# Mutations in a nanobody designed against a MarR family regulator

The target was a MarR family winged helix-turn-helix transcriptional regulator from Ezakiella, possibly a single domain of it: MNEEITKTVVSMHHMIAHIDSKIEVIAKRFGVTLSQYFVLEALHNNGELAVNELQEEILDSNAAISLVIKNLEKHKLISRRLDDEDRRKNLLSLTDFGRDVIERAYPKVLEMYEEELQVYSPEEIQTLKKLIAKYERA

The starting nanobody, numbered sequentially along its chain, was: QVQLQESGGGLVEAGGSLRLSCLGSGLYSSVGLVGWFRQAPGKEREFVASITIEDGYTNYADSVKGRFTISRDNAKNTVYLQMSSLKPEDTAVYYCAGLLPTDSAVWGQGTQVTVSS

This is the structural model for those sequences.
Amino acid sequence: MNEEITKTVVSMHHMIAHIDSKIEVIAKRFGVTLSQYFVLEALHNNGELAVNELQEEILDSNAAISLVIKNLEKHKLISRRLDDEDRRKNLLSLTDFGRDVIERAYPKVLEMYEEELQVYSPEEIQTLKKLIAKYERA
Amino acid sequence: QVQLQESGGGLVEAGGSLRLSCLGSGLYSSVGLVGWFRQAPGKEREFVASITIEDGYTNYADSVKGRFTISRDNAKNTVYLQMSSLKPEDTAVYYCAGLLPTDSAVWGQGTQVTVSS
């Protein structure tokens, strides 16, 4: 087994877990869980999404997405409507309350990303971006 | 658990002022954000204003900017909505809601505001 590949994958896991823990601290200030934050973030960045599209966009693979959506709807952070062109397709969007939460939290998360990654030069960030994109296109 | 109770509603003439209060009890210290919403007869509940409890950042619906001011007094577990230059269109039941990190929001029972012309 290639020890360098294994160490690299483990390090990526540690880096992501560390970043997620910091997102969770920020989300808590605004009264939402990490999983709720990721749903609100996905809707903020992508606009209205079908449930299956939301599942593909969220960053937390361990989320029980249907329960997270149900709780967000119950508390008026998101809303649901039928798609005009495909009435079997439910579309989710932010409410004004949900938008207020994510618009306050998101800039702080972006600031945290900049702080966490400032160990890299701009050139190193571009290299990392290219390497990640190569994997995503495979 | 957290409970919220609105007060301060009533009848007021157009152009007048009214202050609503949202009193929190229980584990109120866990509330991160409080919002005011309103619902007129036959309409959906709409956002009015919000404030973050820790740092006091405010947001307002366009229809109330410049007329309504949201504030908080953390020593009293209370959020206020100061309403001025009231219009008949502001007539509604006003609700406060608190957002908790436990996958839930807490809503008050509502207080009626009626603005006569």

All structures and binding outcomes below were computed from predicted complexes, and none was measured.

(1) The first candidate carried alanine in place of Gly32 in CDR1, with serine in place of Leu100 and glutamate in place of Asp103 in CDR3. The original residues had no assignable contacts, since the starting nanobody could not be placed reliably on the target. With these mutations, the binder ended up with better predicted binding and became the parent. Ala32 grazed the target's Lys28, Arg29, Phe30 and Gly31, Ser100 brushed Gly31, and Glu103 made no lasting contact. No single mutation could be credited.

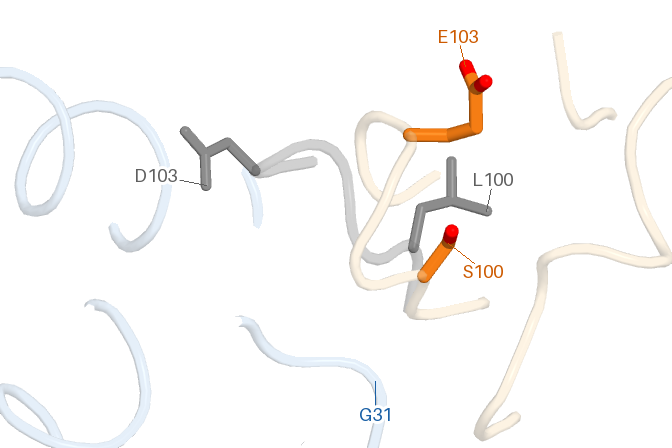
Serine in place of Leu100 and glutamate in place of Asp103, shown with target Gly31, with old side chains gray, new ones orange and target residues blue. Dashes in these pictures mark polar contacts in a single prediction; some don't hold up in repeat predictions, and the text doesn't count them.

(2) Asparagine was put in place of Ser50, a CDR2 residue that hydrogen-bonded to the target's Asp100 and Arg104. This candidate's predicted binding was weaker than the parent's, and its position on the target became uncertain. The longer amide probably could not fit where a short hydroxyl had served both charged partners.

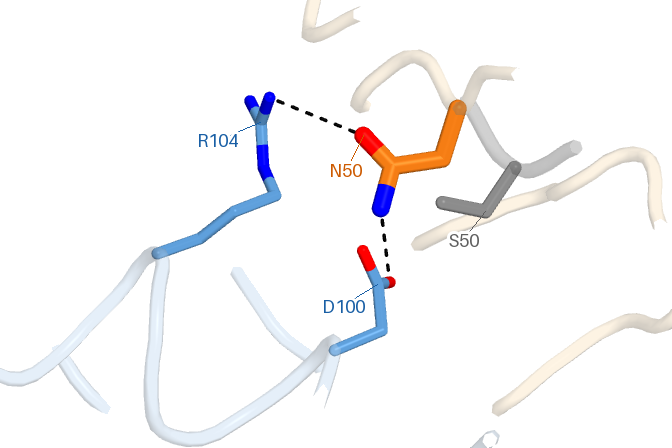
Asparagine in place of Ser50, with target Asp100 and Arg104.

(3) The next candidate had asparagine in place of Leu99, which lay in CDR3 against the target's Gly31, Leu77 and Phe97. The computed verdict was an impaired binder. No dependable arrangement emerged, plausibly because a polar amide was poorly suited to this hydrophobic patch.

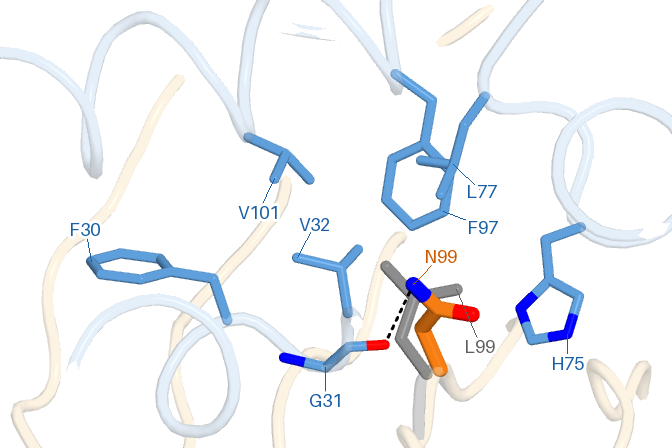
Asparagine in place of Leu99, with target residues including Gly31, Leu77 and Phe97.

(4) Serine was tried in place of the binder's Ala97, a CDR3 residue then without persistent target contact. Predicted binding stayed about where it was, and the parent was retained. The serine likewise found no regular partner, although Leu99 gained packing against the target's His75. The position appeared to tolerate a small hydroxyl without profiting from it.

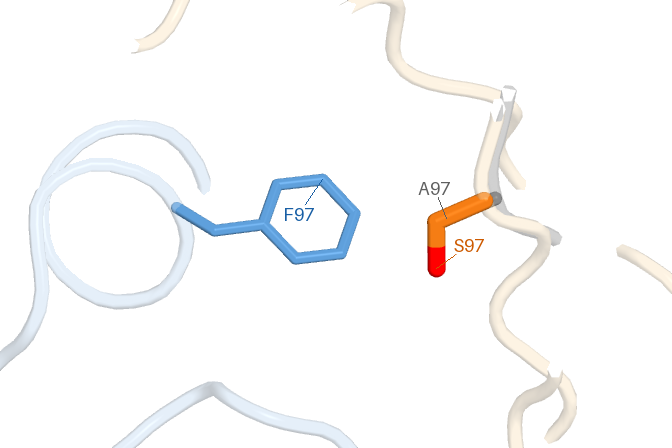
Serine in place of the binder's Ala97, with target Phe97.

(5) This candidate combined tyrosine in place of Ala32, threonine in place of Ser100 and phenylalanine in place of Ala105. The first two had lightly touched the target around Gly31, while Ala105, in CDR3, rested against the target's His75 and formed a backbone hydrogen bond to it. The binder ended up far worse in predicted binding, with no reliable placement. Enlarging three small residues may have crowded the interface, but their individual effects could not be separated.

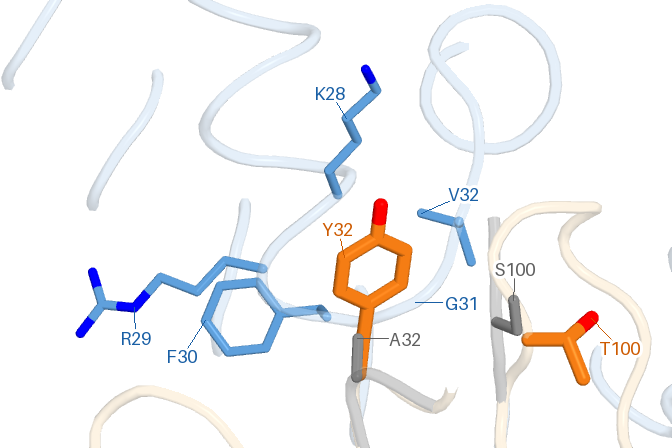
Tyrosine in place of Ala32 and threonine in place of Ser100, with the target stretch from Lys28 to Val32.

(6) Glutamine was put in place of Leu99, the residue nestled against the target's Gly31, Leu77 and Phe97. Binding was predicted to be weaker than the parent's, and the complex was left ill defined. Two amides of different length had now fared alike, suggesting that the patch required a nonpolar side chain more than a particular reach.

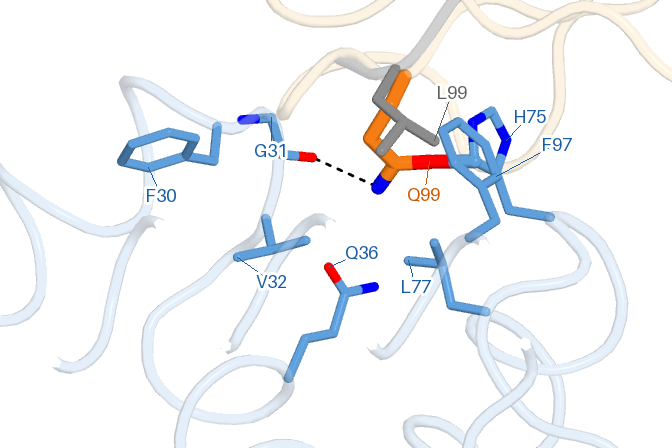
Glutamine in place of Leu99, with target residues including Gly31, Leu77 and Phe97.

(7) Valine in place of Thr58 and histidine in place of Asn59, both in CDR2, were joined by tyrosine in place of Ser100. Thr58 had skimmed the target's Arg104, Asn59 had packed against that arginine and hydrogen-bonded to Asp100, and Ser100 had brushed Gly31. The prediction was an impaired binder, and its orientation was unresolved. Loss of the asparagine's hydrogen bond or added bulk at the binder's position 100 could have contributed, but neither was isolated.

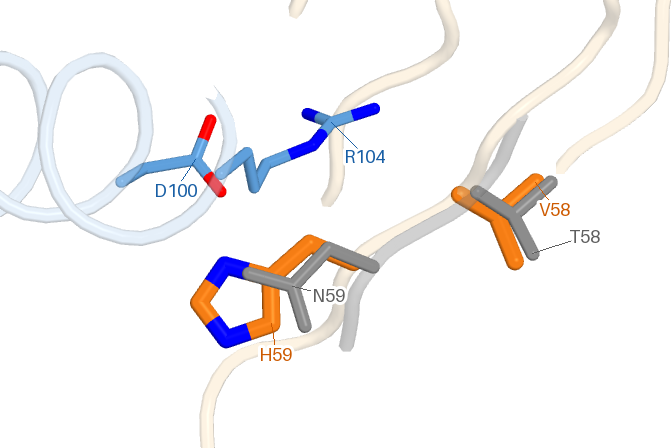
Valine in place of Thr58 and histidine in place of Asn59, with target Asp100 and Arg104.

(8) Serine was introduced in place of Tyr57 in CDR2, which lay against the target's Arg104 and made a backbone hydrogen bond to it. Predicted binding got better, and this candidate became the parent. Ser57 kept the backbone bond and exchanged the packing for a further hydrogen bond to Arg104. A short hydroxyl was apparently better placed to accept a bond from the arginine than one at the tip of a large ring.

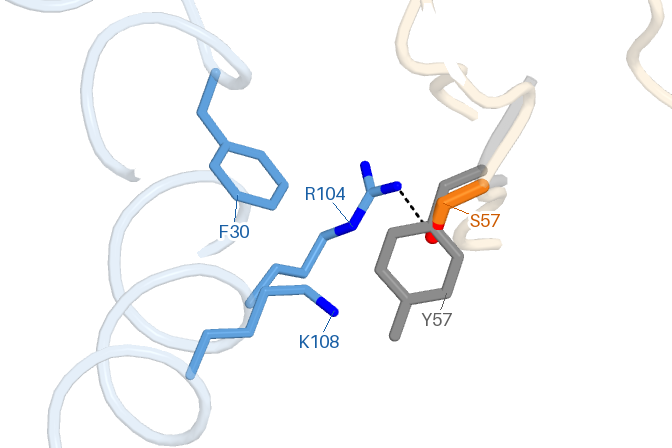
Serine in place of Tyr57, with target Phe30, Arg104 and Lys108.

(9) The next mutation was tyrosine in place of Glu54, a CDR2 residue in slight contact with the target's Arg29. The binder ended up binding worse in the model. Tyr54 packed against Arg29, and Leu99 reached the target's His75, so the contacts alone did not explain the decline. Glutamate may have supplied an attraction to the positive arginine that a neutral ring could not replace.

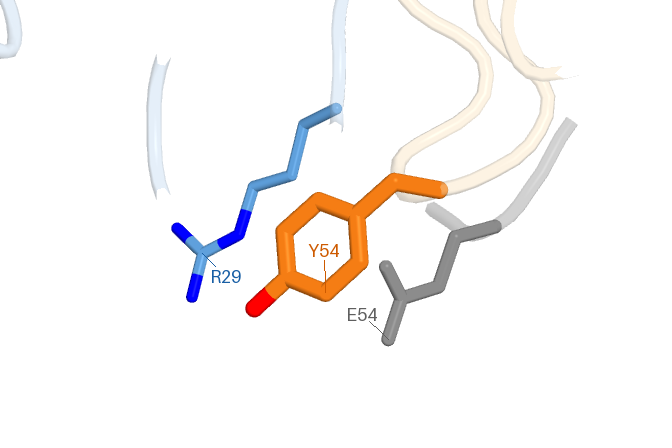
Tyrosine in place of Glu54, with target Arg29.

(10) Arginine was put in place of Pro101, which sat in CDR3 against the target's Lys28 and Gly31. The candidate's computed binding was weaker than the parent's. Arg101 only grazed Lys28, and although the binder's Thr52 gained packing on target Arg104, its Leu33 lost packing on Phe30. Removing proline probably loosened the loop, and a positive charge beside lysine may have added to the cost.

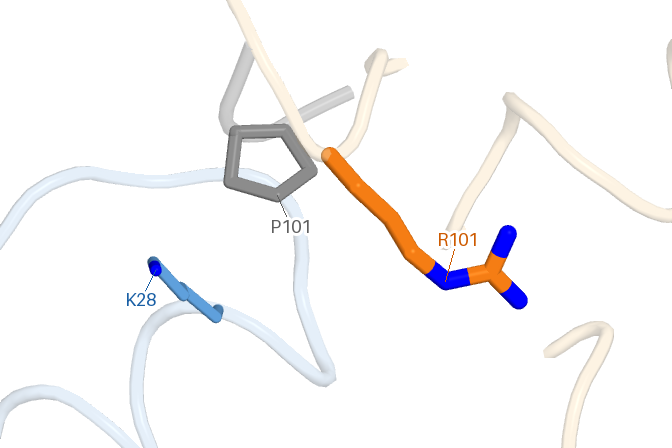
Arginine in place of Pro101, with target Lys28.

(11) This candidate had tyrosine in place of Leu33, a CDR1 residue packed against the target's Phe30 and Phe97. The predicted verdict was a greatly improved binder, which became the parent. Tyr33 retained both phenylalanine contacts, extended to the target's Val101 and hydrogen-bonded to its Asp100. Elsewhere, the binder's Ser100 gained a backbone-to-backbone hydrogen bond with Gly31, and framework Trp107 gained a bond to the backbone of His75. Tyrosine seemed to suit a hydrophobic surface with an acidic edge, its ring covering the former and its hydroxyl reaching the latter.

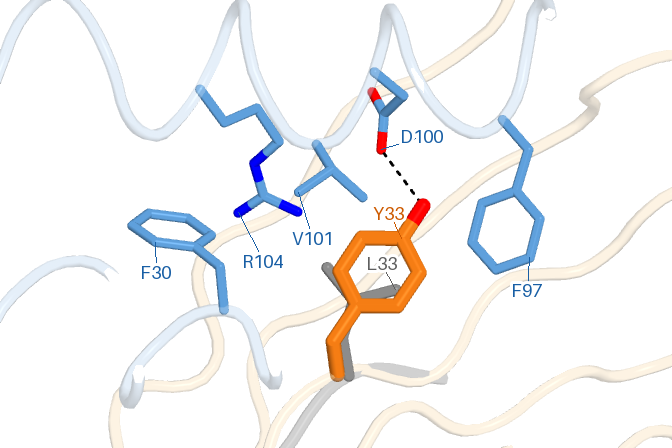
Tyrosine in place of Leu33, with target Phe30, Phe97, Asp100, Val101 and Arg104.

(12) Aspartate was tried in place of the binder's Ser100, whose backbone was now bonded to that of target Gly31. Predicted binding got worse. The hydrogen bond disappeared, leaving only a glancing contact with Gly31. Although the bond belonged to the main chain, the larger, charged side chain may have disturbed the close approach it required.

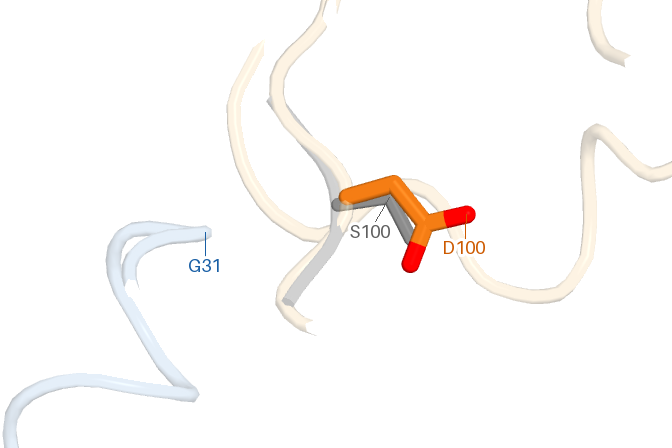
Aspartate in place of Ser100, with target Gly31.

(13) Threonine in place of Ser100 was then tested alone, again at the backbone link to target Gly31. The binder ended up with poorer predicted binding. Thr100 also lost the bond and merely brushed Gly31. Since threonine kept a hydroxyl and carried no charge, the likelier explanation for both results was that this position tolerated little beyond serine's size and shape.

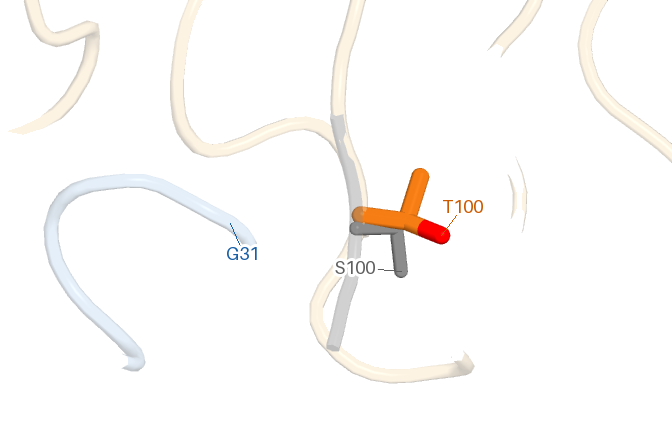
Threonine in place of Ser100, with target Gly31.

(14) Leucine was put in place of Pro101, whose ring rested on the target's Lys28 and Gly31. Binding was expected to be weaker than the parent's. Leu101 kept those contacts and added the target's Val32 and Thr33, while the binder's Ala32 packed on Phe30 and its Phe47 made a backbone hydrogen bond to Asp96. However, the bonds from Ser100 to Gly31 and from Trp107 to His75 were lost. As with arginine, the result suggested that proline's hold on the loop mattered more than a longer side chain's reach.

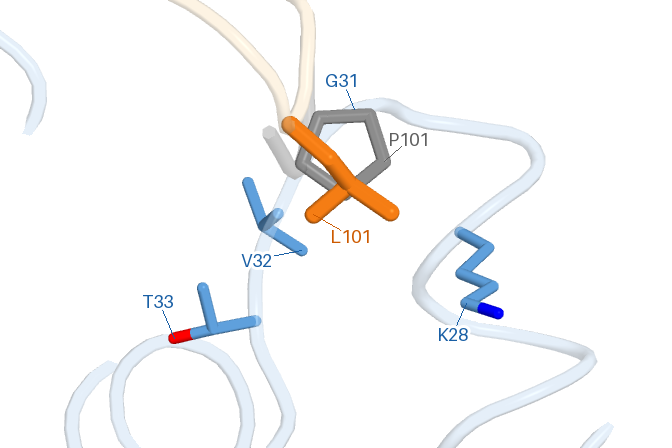
Leucine in place of Pro101, with target Lys28, Gly31, Val32 and Thr33.

(15) This candidate carried arginine in place of Ser50, proline in place of Ile51 and glycine in place of Pro101. Ser50 had bonded to the target's Asp100 and Arg104, its CDR2 neighbor Ile51 had grazed Arg104, and Pro101 had lain against Lys28 and Gly31. The computed verdict was a severely impaired binder. It docked differently, with Arg50 packing on the target's His75 and hydrogen-bonding to it and to the backbone of Gly31, while Pro51 and Gly101 made no lasting contact. Losing the serine's bonds while reshaping two loops probably undid the earlier fit, though no one mutation could be blamed.

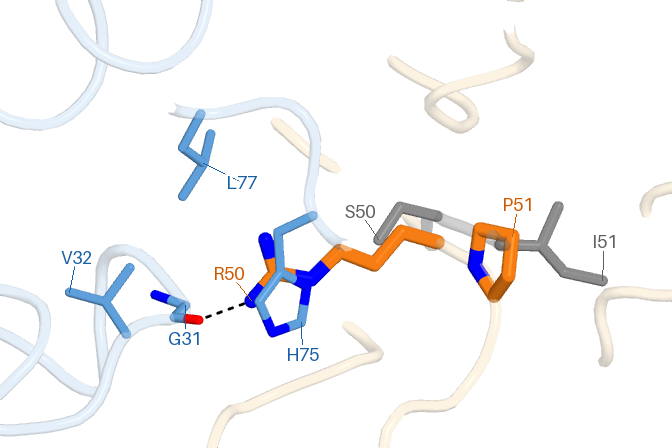
Arginine in place of Ser50 and proline in place of Ile51, with target Gly31, Val32, His75 and Leu77.

The best design overall was candidate 11, which had a confidently modelled interface and far better predicted binding than the start. It carried Ala32, Tyr33, Ser57, Ser100 and Glu103 as its mutations: QVQLQESGGGLVEAGGSLRLSCLGSGLYSSVAYVGWFRQAPGKEREFVASITIEDGSTNYADSVKGRFTISRDNAKNTVYLQMSSLKPEDTAVYYCAGLSPTESAVWGQGTQVTVSS

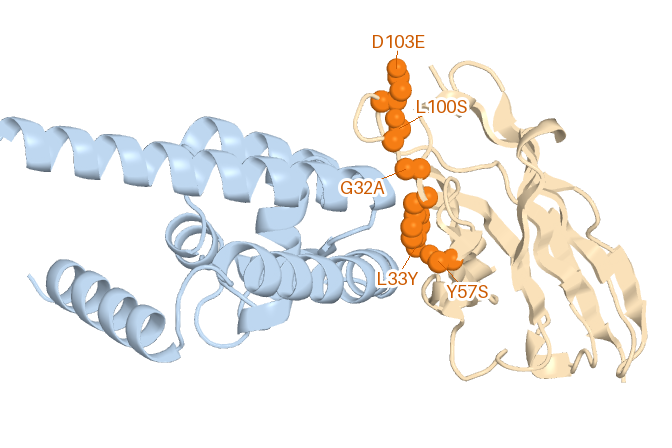
The whole final complex, with the target pale blue, the binder pale orange and side chains differing from the start as orange spheres.

The predictions favored a binder that covered the target's hydrophobic patch of Phe30, Leu77, Phe97 and Val101 while pairing with the charged residues beside it. Tyrosine at binder position 33 did both, and leucine at 99 supplied nonpolar packing, supported by framework Phe37 and Trp107 against Phe97. The target's Asp100 and Arg104 were best met by small, neutral hydrogen-bonding side chains, namely serine at 50 and 57 and asparagine at 59. At the target's Gly31 loop, the models preferred serine at binder position 100 and proline at 101, while Ala105 and Trp107 held the target's His75.

The predictions argued against polar amides at binder position 99, larger residues at 50 or 100, replacement of Pro101, and exchanging the acidic Glu54 for tyrosine. Added packing did not help when it came at the expense of backbone hydrogen bonds.